User: The target is elongation factor 1-beta from an archaeon of the TACK group.

Target sequence: MAENALLIEIIPDDPDVNLDEILKKIQDTLPADVTLKDYKVEPFVFGLNKLKIMLIIPEKEGLTTEIEETINSIPGISAEILSITRL

Starting nanobody: QVQLVESGGGLVQAGGSLRLSCAASGSLSGISPMGWYRQAPGKERELVAAISIKGRSYYADSVKGRFTISRDNAKNTVYLQMNSLKPEDTAVYYCNFEVYDPDDFLKDPYHYWGKGTPVTVSS

What is the site like?

Reply: It consists mostly of strands, where hydrophobic target residues such as L7, F44, V45 and M54 lie among charged ones such as D38, K40 and E80. Numbering is sequential along each chain, not by an antibody scheme. All structures and binding effects here are predicted, not measured.

User: The first round tries F105V in CDR3. What happens?

Reply: Binder F105 rests against target L7, K52 and M54, with a backbone hydrogen bond to K52. The replacement ranks about the same, so the starting design remains the incumbent, the best so far. Valine loses K52 but keeps L7 and M54, which apparently suffices in this pose.

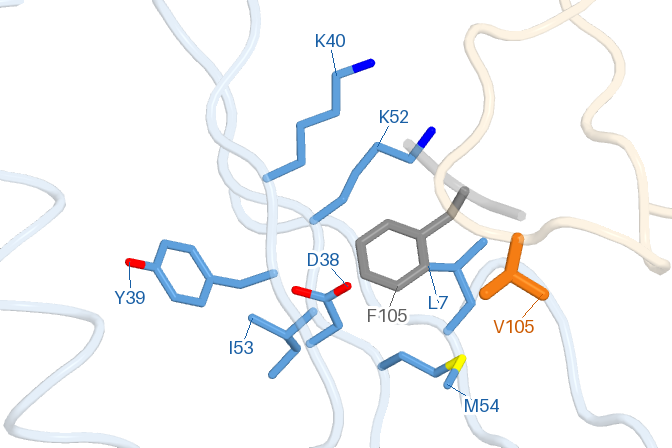
F105V, with the old side chain gray, the new one orange, and target residues including L7, K52 and M54 blue. In every panel, a dashed line is a polar contact in that particular model; some don't hold up in repeat predictions, and the text doesn't count them.

User: And F105I?

Reply: Replacing the same ring leaves the ranking essentially level, and phenylalanine stays. Isoleucine meets target L7, D38 and M54, probably supplying comparable hydrophobic contact.

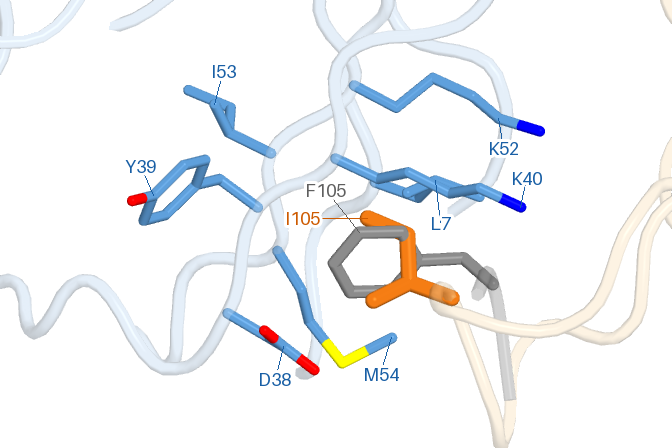
F105I beside target L7, D38 and M54.

User: What about S52T in CDR2?

Reply: The serine hydrogen-bonds to target E80. Threonine ranks better and is carried forward. It keeps that bond and also packs against E80, so its extra methyl group plausibly improves the fit.

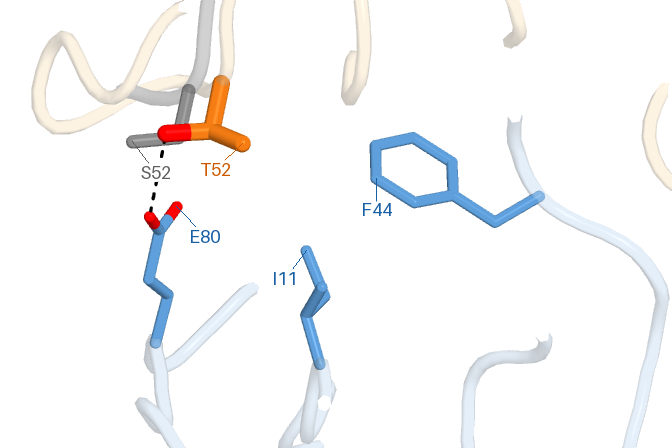
S52T with target I11, F44 and E80.

User: How does L106Y in CDR3 fare?

Reply: The leucine touches target D38 and K40, with a backbone hydrogen bond to K40. The predicted gain is large, and tyrosine joins the incumbent. Its ring lies against target D38 and M54, and it hydrogen-bonds to D38, a combination leucine's side chain cannot offer.

The loop's resettling may also help: binder F105 now makes a backbone bond to target K40, and binder D103 bonds to target T85. These apparently outweigh lost salt bridges to target E68 and K40 and a lost backbone bond to E80.

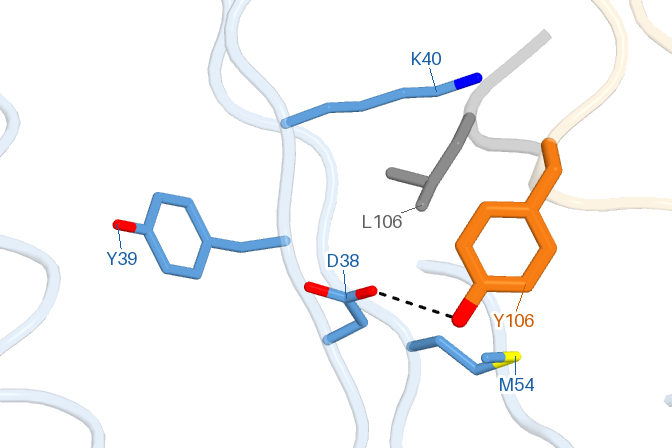
L106Y with target D38, K40 and M54.

User: What does P102A do in the same loop?

Reply: The proline has backbone hydrogen bonds with target S83 and T85. Alanine ranks far worse and is dropped. It only grazes target M54, S83 and T85, and binder D103 loses its T85 bond. Proline's rigidity likely holds the loop against this strand.

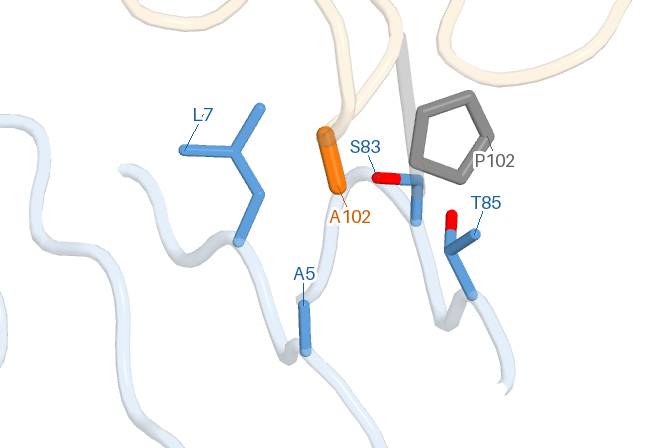
P102A near target S83 and T85, with the old binder overlaid on the new pose.

User: What if F105V is made in this incumbent?

Reply: The phenylalanine now nestles among target L7, D38, Y39, K40, K52, I53 and M54. This time valine is predicted to bind far worse, so F105 stays. Only L7 and M54 remain in contact, and the K40 backbone bond goes. The ring seems to matter more once the loop has settled around binder Y106.

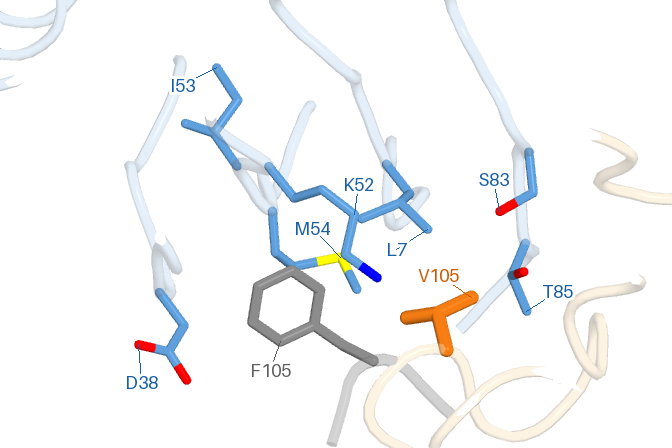
F105V amid target L7, D38, K52 and M54.

User: And Y58W in CDR2?

Reply: The tyrosine covers target F44, V45 and F46. Tryptophan brings a large predicted loss and is rejected. It reaches target I11 and L48 but leaves V45, suggesting that the larger ring sits differently on this hydrophobic patch.

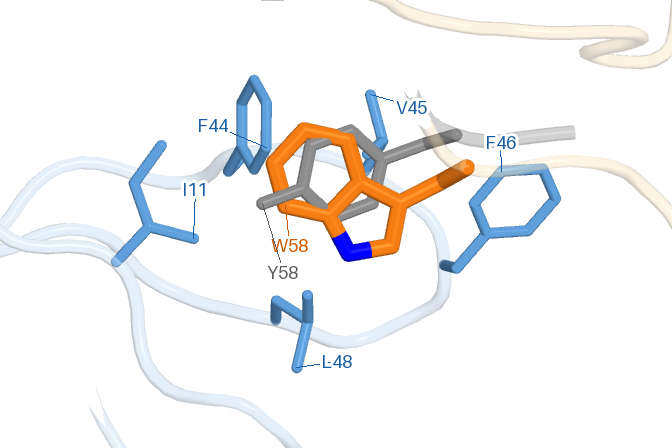
Y58W with target I11, F44, V45, F46 and L48.

User: What comes of R56Q nearby?

Reply: The arginine forms a salt bridge with target D13, and both touches and hydrogen-bonds to target S78. Glutamine ranks worse and is not kept. It merely brushes target S78 and E80, probably lacking the necessary reach and charge.

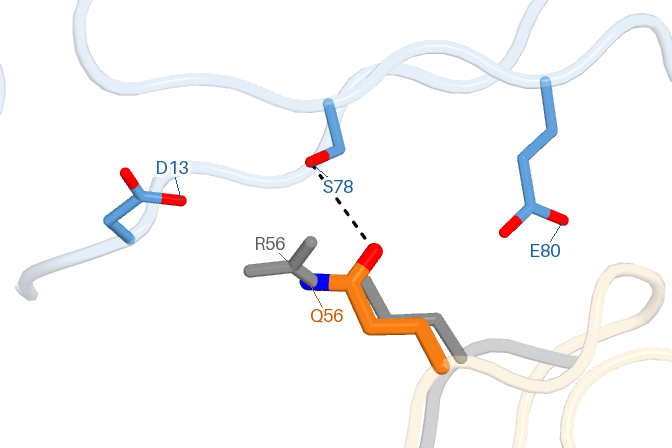
R56Q near target D13, S78 and E80.

User: How about R56T?

Reply: Removing the same partner of target D13 and S78 is again predicted to weaken binding, so arginine remains. Threonine scarcely reaches target E80, which fits the same explanation.

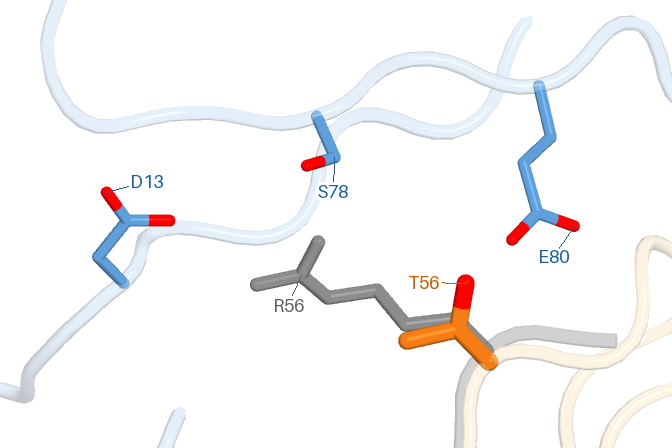
R56T near target D13, S78 and E80.

User: What does a round with F105H show?

Reply: The phenylalanine spans target L7 and the strands bearing K40 and M54. Histidine ranks far worse, leaving the incumbent unchanged. It retains only M54 from that set and hydrogen-bonds to target T85. A smaller, more polar ring presumably fills the space poorly.

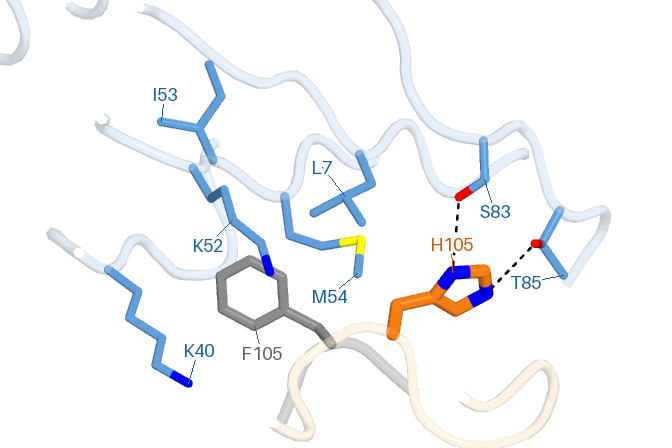
F105H with target L7, K40, M54 and T85.

User: And F105Y?

Reply: Starting from those same phenylalanine contacts, tyrosine is predicted to weaken binding greatly and is discarded. It touches target L7, D38 and M54 and bonds to D38, but loses Y39, K40, K52 and I53. Accommodating the hydroxyl may displace the ring.

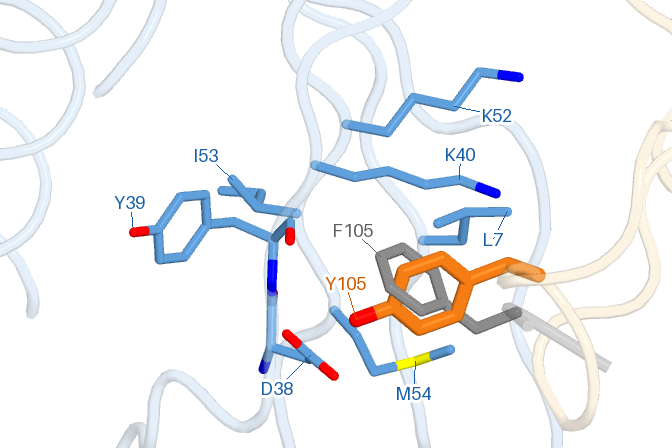
F105Y among target L7, D38, K40 and M54.

User: What happens with D101R in CDR3?

Reply: The aspartate has no lasting contact with the target. The replacement ranks far worse and is dropped. Arginine has none either, so direct contacts do not explain this. Reversing the charge may disturb the loop, as binder E98 loses its salt bridge to target K50.

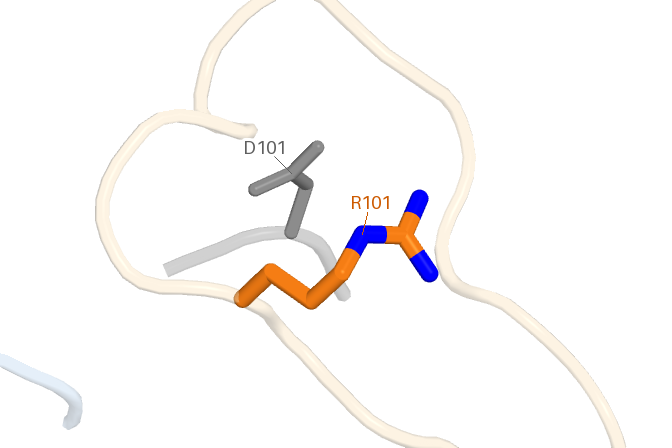
D101R, with no target residue near enough to draw.

User: How does F105L compare?

Reply: The phenylalanine has its broad packing around target K52 and M54 and its backbone bond to target K40. Leucine gives a large predicted loss, so the incumbent stands. It preserves the bond and much of the packing, but no longer packs against target K40 or I53. A flat ring may fit where a branched chain cannot.

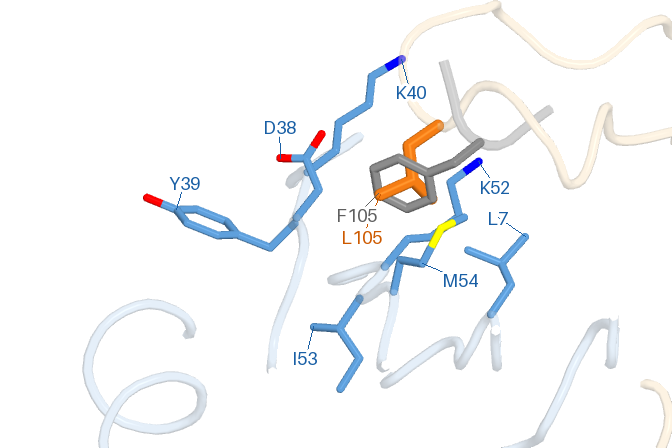
F105L with target L7, K40, I53 and M54.

User: And Y106T?

Reply: The tyrosine lies against target D38 and M54 and bonds to D38. Threonine is predicted to bind far worse and is set aside. It makes only a backbone bond to target K40, while binder F105 loses its own K40 bond and its contact with target I53. This suggests that tyrosine helps seat its neighbour.

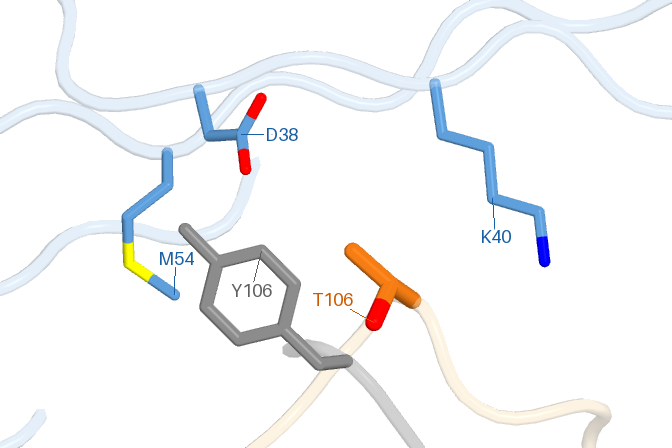
Y106T beside target D38, K40 and M54.

User: What about S32I in CDR1?

Reply: The serine hydrogen-bonds to target E9. Isoleucine ranks far worse, and serine stays. The new side chain touches target L82 but cannot bond to E9. Its bulk may also shift nearby residues, since binder P33 leaves target F44 and binder T52 loses its bond to target E80.

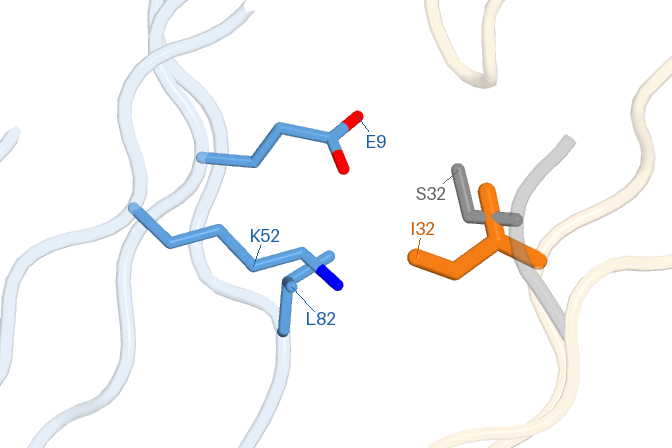
S32I with target E9, K52 and L82.

User: What does I53L in CDR2 do?

Reply: The binder's isoleucine only skims target E80, I81 and L82. Leucine is predicted to strengthen binding and enters the incumbent. It packs against L82, probably because branching farther from the backbone puts its methyl groups within better reach.

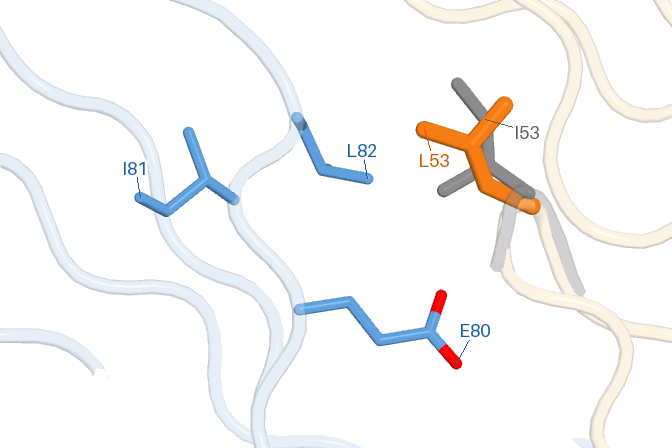
I53L beside target E80, I81 and L82.

User: And F105V on that background?

Reply: The phenylalanine still contacts target L7, D38 through K40, and K52 through M54. Valine ranks far worse and is rejected. It holds only target D38, I53 and M54 and loses the K40 backbone bond, again appearing too small for this pose.

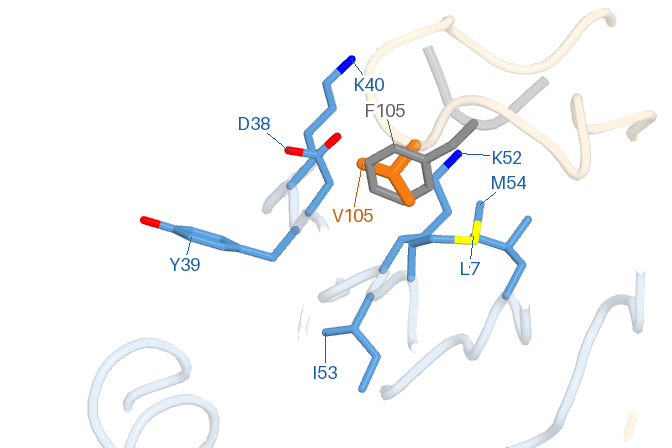
F105V among target D38, K40, I53 and M54.

User: Which design is best overall?

Reply: The one carrying S52T, I53L and L106Y. It ranks far better than the start, and its interface is predicted with confidence.

Final sequence: QVQLVESGGGLVQAGGSLRLSCAASGSLSGISPMGWYRQAPGKERELVAAITLKGRSYYADSVKGRFTISRDNAKNTVYLQMNSLKPEDTAVYYCNFEVYDPDDFYKDPYHYWGKGTPVTVSS

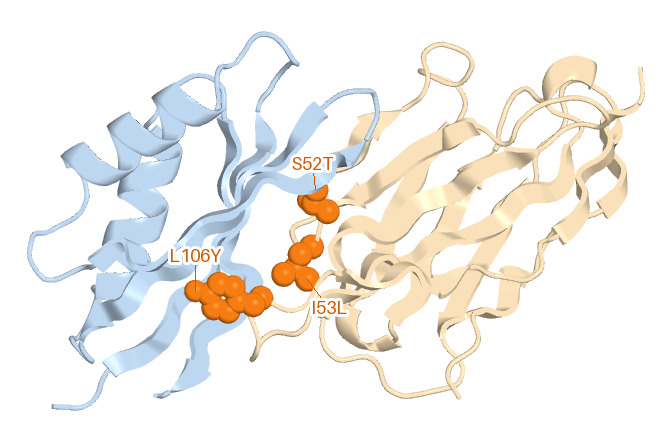
The final complex, with the target pale blue, the binder pale orange, and the S52T, I53L and L106Y side chains as orange spheres.

User: What does this target want from a binder?

Reply: In CDR3, the predictions favor an aromatic pair: tyrosine at 106 against target D38 and M54, and phenylalanine at 105 across target L7 and the neighbouring strands. They also favor proline at 102 beside target S83 and T85, and aspartate over arginine at 101.

In CDR2, they favor threonine at 52 for target E80, leucine at 53 for target L82, a long, positive arginine at 56 near target S78 and D13, and tyrosine rather than tryptophan at 58 on target F44, V45 and F46. In CDR1, a small hydrogen-bonding serine at 32 suits target E9.

They disfavor swapping the polar side chain at 32 for a bulky hydrophobic one, shortening 56, or altering the ring at 105 once Y106 is present. A replacement that looks neutral in one design can become a large predicted loss after its neighbour changes.